# A nanobody against an Actinomycetota HMA domain

The starting design was a 120-residue nanobody that lay against a helix of its target, an HMA domain-containing protein from Actinomycetota. All structures and binding outcomes described here were predicted by computer, and none was measured.

Target sequence: MTTTQIFKASGLHCSSCSMLITMAVEELDGVKAVACNHATGETVVMFDHDAVSAAQIRAAILEAGYAAELVH

Starting nanobody: DVQLVESGGGLVQPGGSLRLSCAASGDISSFNAVGWYRQAPGKQRELVATIFSDGNIYYADSVKGRFTISRDNAKNTVYLQMNSLRPEDTAVYYCNAAYQDSAFSLTRYWGQGTLVTVSS

Numbering runs sequentially along each chain, without an antibody scheme. Target residues are labelled as such, and all others belong to the nanobody.

The helix presented a hydrophobic face, target M19, L20 and M23, which was covered by N32 and A33 of CDR1, F52 and Y58 of CDR2, and framework L47. At one end, D54 and N56 hydrogen-bonded to target S16. At the other, R45 formed a salt bridge with target E27, and R108 with target E26 and E27. CDR3 extended past the helix, setting F104 on a neighboring strand.

Each variant was built from the best design so far, called the template, and compared with it.

## 1. D54->N and L106->T

In CDR2, D54 hydrogen-bonded to target S16, while L106 in CDR3 rested on target M19 and T22. With both replaced, predicted affinity decreased sharply. No reliable binding pose emerged. Asparagine lacks the charge that makes aspartate a strong acceptor for a serine hydroxyl, which may have mattered, although the threonine's effect could not be separated.

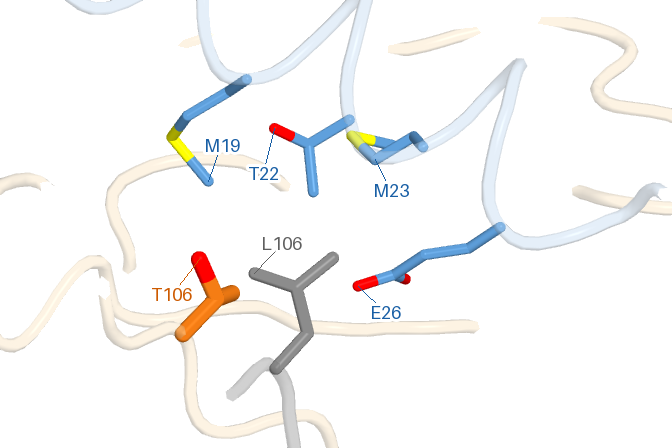
L106->T beside target M19, T22, M23 and E26, with the old side chain gray, the new one orange and target residues blue. Only one of the repeated predictions is pictured each time, with dashes for its possible hydrogen bonds; the discussion ignores those that don't recur across predictions.

## 2. A33->S and D54->K

A33 sat against target M19 and M23, and D54 bonded to target S16. The variant scored far below the template, and its placement was uncertain. Serine brought a hydroxyl to a nonpolar site, and lysine exchanged a short acceptor for a long, positive donor. A second heavy loss involving D54 suggested that the aspartate mattered.

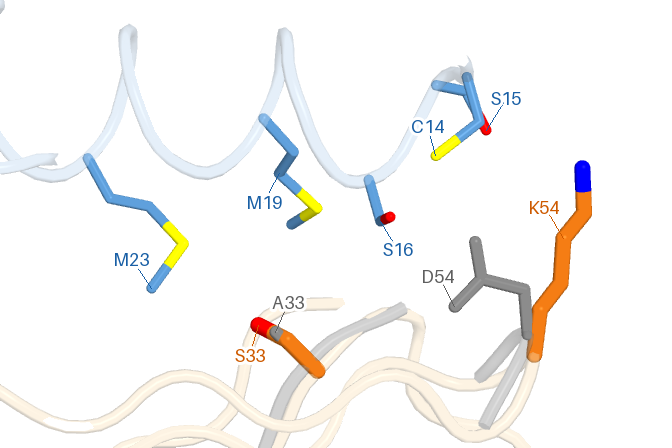
D54->K and A33->S, laid onto the template's pose, near target S16, M19 and M23.

## 3. N32->Y and F52->T

N32 touched target M19, and F52 spanned target S16, M19, L20 and M23. The calculation disfavored this pair and gave no dependable pose. Threonine is probably too small to cover the surface reached by a phenyl ring, though the added bulk at 32 may also have contributed.

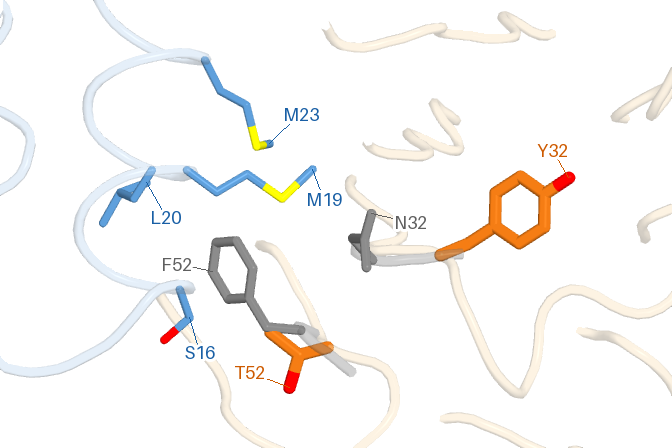
F52->T and N32->Y, superimposed on the template's pose, with target S16, M19, L20 and M23.

## 4. N56->R and Y58->S

Both positions lay in CDR2, where N56 hydrogen-bonded to target S16 and Y58 leaned on target L20 and A64. Predicted affinity fell, and the complex could not be modelled with confidence. Removing the ring plausibly uncovered a hydrophobic patch, but the arginine could also have been responsible.

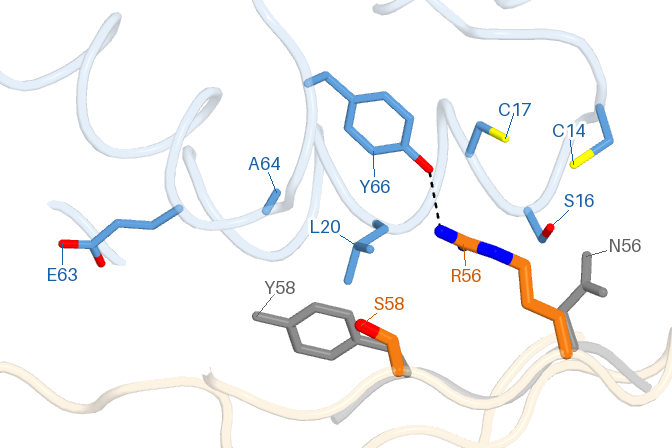
N56->R and Y58->S near target S16, L20, E63 and A64.

## 5. Y58->E and A98->I

Y58, over target L20 and A64, was changed along with A98, a CDR3 residue that only grazed target M19. The combination was predicted to be harmful. The pose was too uncertain to yield contacts, but glutamate would be expected to suit the site poorly, being charged, nonaromatic and close to acidic target E63.

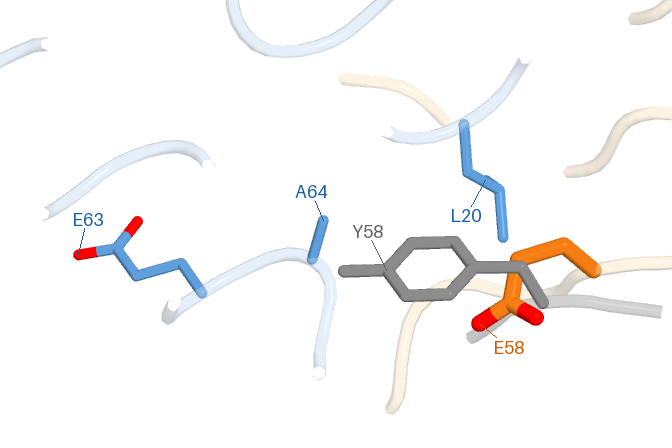
Y58->E with target L20, E63 and A64.

## 6. Y58->L and R108->F

Besides Y58 and its contact with target L20 and A64, this variant altered R108, which paired with target E26 and E27, lay against target M23 and hydrogen-bonded to its backbone. It scored far below the template, with no trustworthy pose. Phenylalanine can form neither salt bridges nor that hydrogen bond, a likely cost. Every nonaromatic replacement of Y58 had now accompanied a loss, so the starting design remained the template.

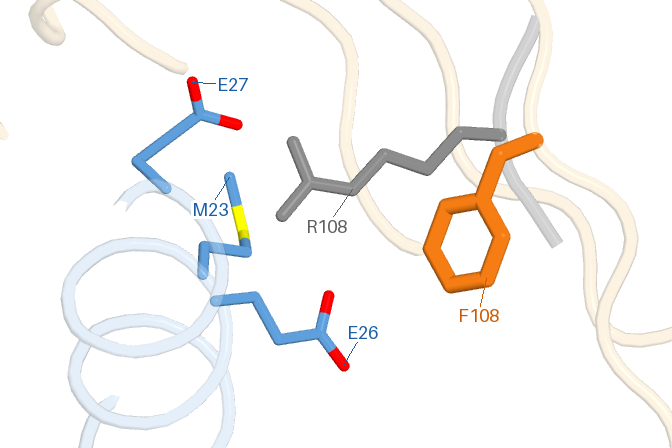
R108->F, placed on the template's pose, facing target M23, E26 and E27.

## 7. T50->Y and A103->D

T50 in CDR2 only brushed target M23, as A103 in CDR3 did target V34 and A35. Predicted affinity was essentially unchanged, and neither substitution was kept.

Y50 packed on target M23, while D103 stayed peripheral. D54 gained a bond to the backbone of target S16, and Q100 reached target S18 and M19. However, A33 lost both target methionines and F52 lost target L20, so the gains and losses may have cancelled.

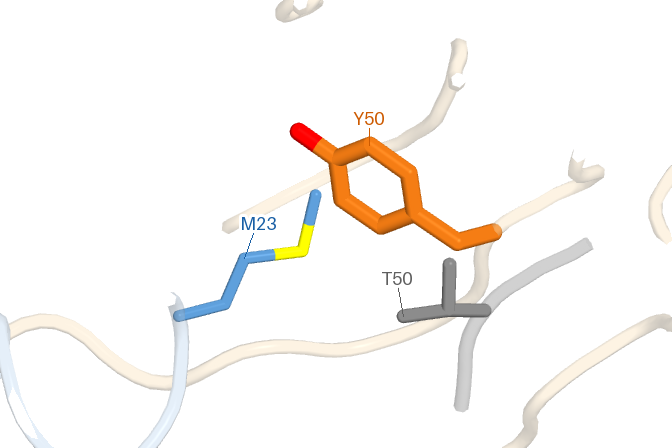
T50->Y beside target M23.

## 8. Y99->H and A103->V

These CDR3 residues made only glancing contact, Y99 with target M19 and A103 with target V34 and A35. The substitutions were predicted to be harmless but brought no gain, and the template stood. H99 had no stable partner, V103 skimmed target A35 and C36, and T50 settled onto target M23. Both altered side chains probably lay too near the margin to matter much.

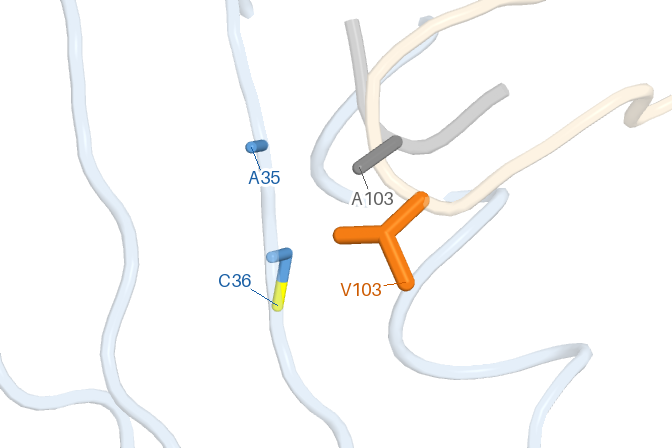
A103->V next to target A35 and C36.

## 9. Q100->H and L106->T

Q100 lightly touched target M19, and L106 packed on target M19 and T22. The calculation disfavored the variant, leaving its pose unresolved. Both variants containing T106 had lost ground, but each carried another substitution, so the cause remained open.

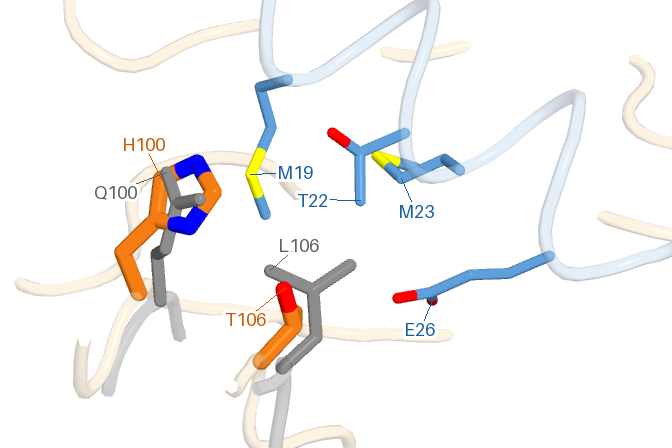
L106->T and Q100->H near target M19, T22, M23 and E26.

## 10. A98->W and F104->W

A98 scarcely reached target M19, whereas F104 lay across target A33, V34 and A35. The double tryptophan variant scored about level with the template and was set aside.

W98 covered target M19, M23 and E26, and W104 met target A33, A35 and V44. D54 and N56 added contact with target S16. Meanwhile, R108 lost target M23 and its salt bridge to target E26, and nanobody A33 lost target M19. W98 seems to have taken over surface that its neighbors already used.

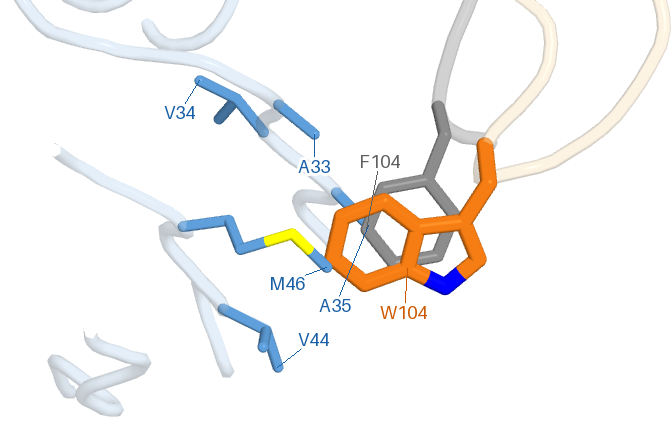
F104->W with target A33, V34, A35 and V44.

## 11. Y58->W and A103->I

Y58 rested on target L20 and A64, and A103 lay at the edge of target V34 and A35. Predicted affinity increased, and this variant became the template.

W58 kept the packing and added a hydrogen bond to the backbone of target A64. I103 only grazed target V34, A35 and C36. The tryptophan was the likelier contributor, since an indole offers both a broad face and an NH donor, but it was not tested alone.

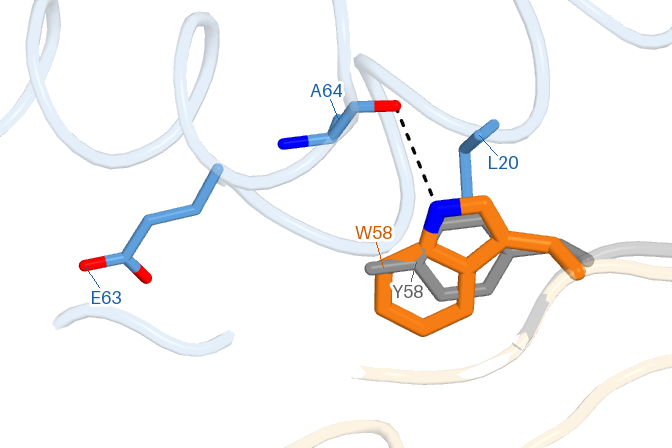
Y58->W against target L20, E63 and A64.

## 12. T50->V and F52->Y

In the new template, T50 made slight contact with target M23, and F52 packed on target S16, M19 and L20. This variant scored below it.

V50 packed on target M23. Y52 touched target S16 and bonded to its backbone, but left target M19 and L20. N56 also lost its bond to target S16, and A33 its contact with target M19. New packing by Y37, L47 and W58 did not compensate. The hydroxyl may have drawn the ring away from the hydrophobic face.

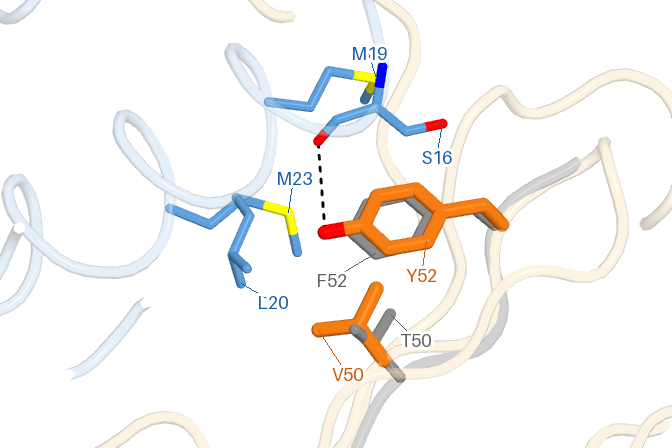
F52->Y and T50->V with target S16, M19, L20 and M23.

## 13. N56->Y and Y99->N

N56 hydrogen-bonded to target S16, and Y99 just reached target M19. The calculation favored the pair, and both were carried forward.

Y56 gave up the hydrogen bond and packed on target L20, while N99 remained marginal. Extra cover for the exposed leucine may have been worth more than a polar contact to a serine also served by D54, although N99 could share the credit.

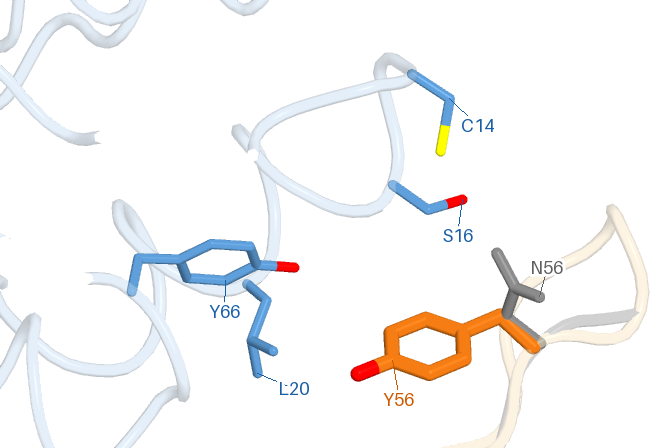
N56->Y among target C14, S16, L20 and Y66.

## 14. F104->N and L106->I

F104 now packed on target A35, and L106 on target M19 and T22. Predicted affinity held about steady, so the template was retained. N104 and I106 kept the same partners as their predecessors. Isoleucine is a conservative replacement, but the tolerance of asparagine suggested that the strand contact did not require a ring.

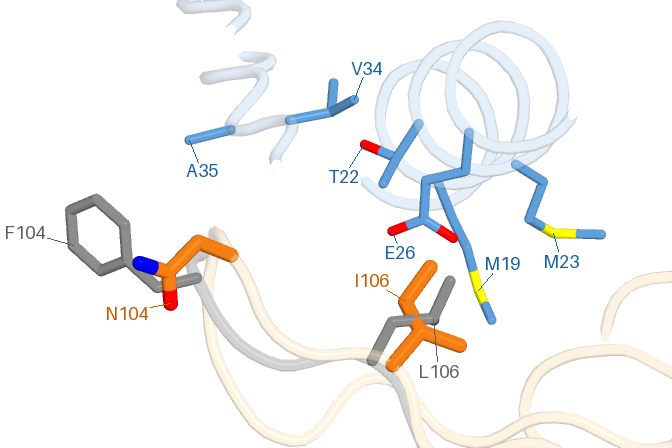
L106->I and F104->N near target M19, T22, V34 and A35.

## 15. D101->E and L106->S

D101 in CDR3 had no lasting contact with the target, while L106 still lay on target M19 and T22. The substitutions were predicted to be helpful, and the variant became the template.

Neither E101 nor S106 engaged the target steadily, and R108 lost its salt bridge to target E27. The contacts did not explain the gain. They did suggest that leucine's packing was dispensable here, so its removal alone was a weak explanation for the earlier T106 results.

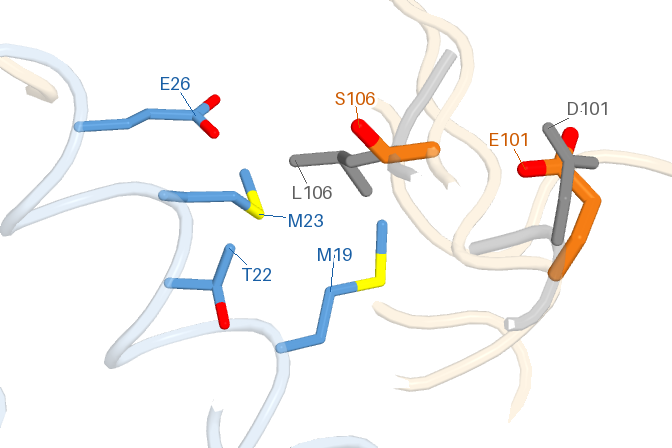
L106->S and D101->E, with target M19, T22, M23 and E26.

## 16. A33->G and F104->Y

A33 fitted against target M19 and M23, and F104 against target A35. Predicted affinity decreased.

G33 retained only a faint contact with target M19. Y104 stayed on target A35, while Y56 gained packing on target L20 and I103 on target N37. Since position 104 had tolerated other residues, the glycine was the likelier cause, through a lost methyl group or a more flexible loop.

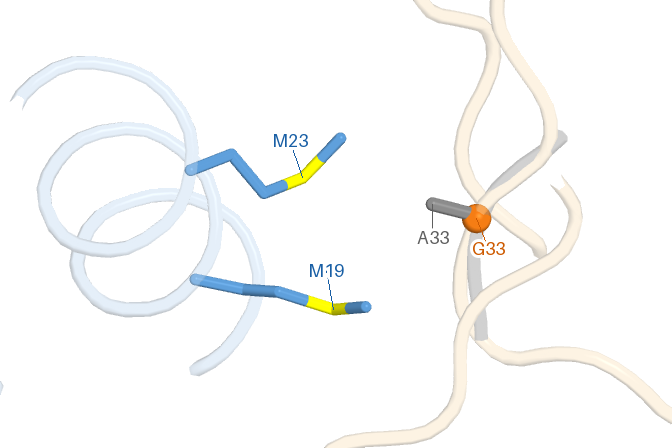
A33->G facing target M19 and M23.

## 17. Q100->Y and I103->Y

In this template, Q100 packed on target M19 and I103 on target C36. The variant scored far below the template.

Y100 nevertheless spread over target M19, T22, M23 and E26, hydrogen-bonding to the last, and Y103 rested on target A35. T50 and F104 also gained packing, while A33 lost target M19 and W58 lost target E63. The rings may have shifted the nanobody, but the contacts did not account for so large a drop.

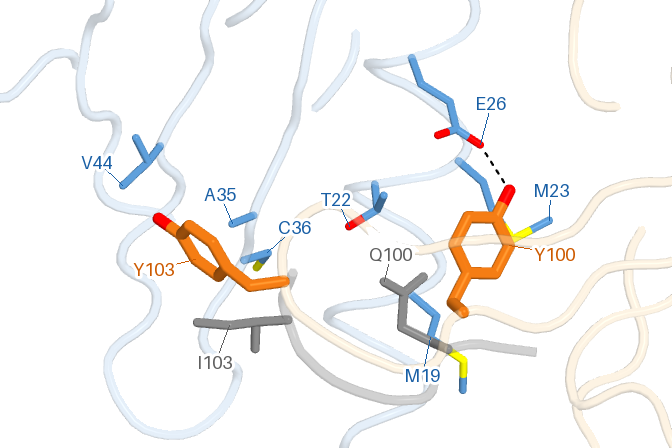
Q100->Y and I103->Y near target M19, T22, M23, E26, A35 and C36.

## The final design

The best design was variant 15, which carried N56->Y, Y58->W, Y99->N, D101->E, A103->I and L106->S. It scored far above the starting design, and its interface was predicted with confidence.

Final nanobody: DVQLVESGGGLVQPGGSLRLSCAASGDISSFNAVGWYRQAPGKQRELVATIFSDGYIWYADSVKGRFTISRDNAKNTVYLQMNSLRPEDTAVYYCNAANQESIFSSTRYWGQGTLVTVSS

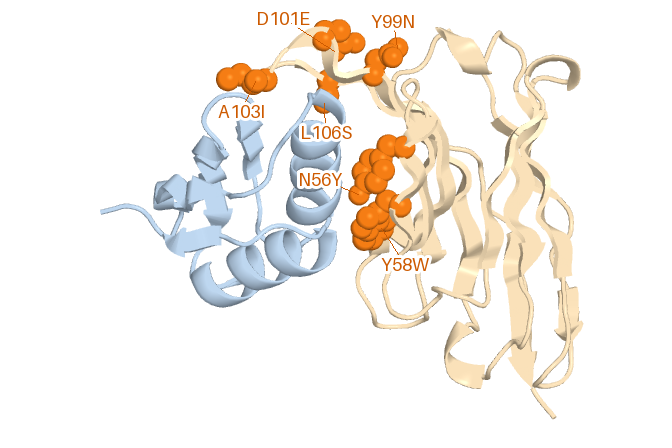
The final complex, with the target pale blue, the nanobody pale orange and side chains that differ from the start as orange spheres.

## What the target wants from a binder

The predictions favored close, nonpolar cover for target M19, L20 and M23, supplied by a small alanine at 33, phenylalanine at 52 and framework L47. Beside these, they favored a large aromatic residue at 58, best of all a tryptophan bonding to the backbone of target A64. Tyrosine at 56 accompanied a gain, although its contact with target L20 did not persist in the final model.

At the ends of the helix, the favored design kept aspartate at 54 for target S16, and arginines at 45 and 108 for target E27 and E26, respectively. CDR3 was more permissive at 99, 103 and 104, and serine served at 106.

The predictions disfavored variants that replaced A33, F52, D54 or R108, removed the ring at 58, or introduced threonine at 106 or a ring at 100. Because substitutions always came in pairs, these assignments remain inferences. Added bulk was not favored for its own sake, especially where new contacts came at the expense of existing ones on the helix.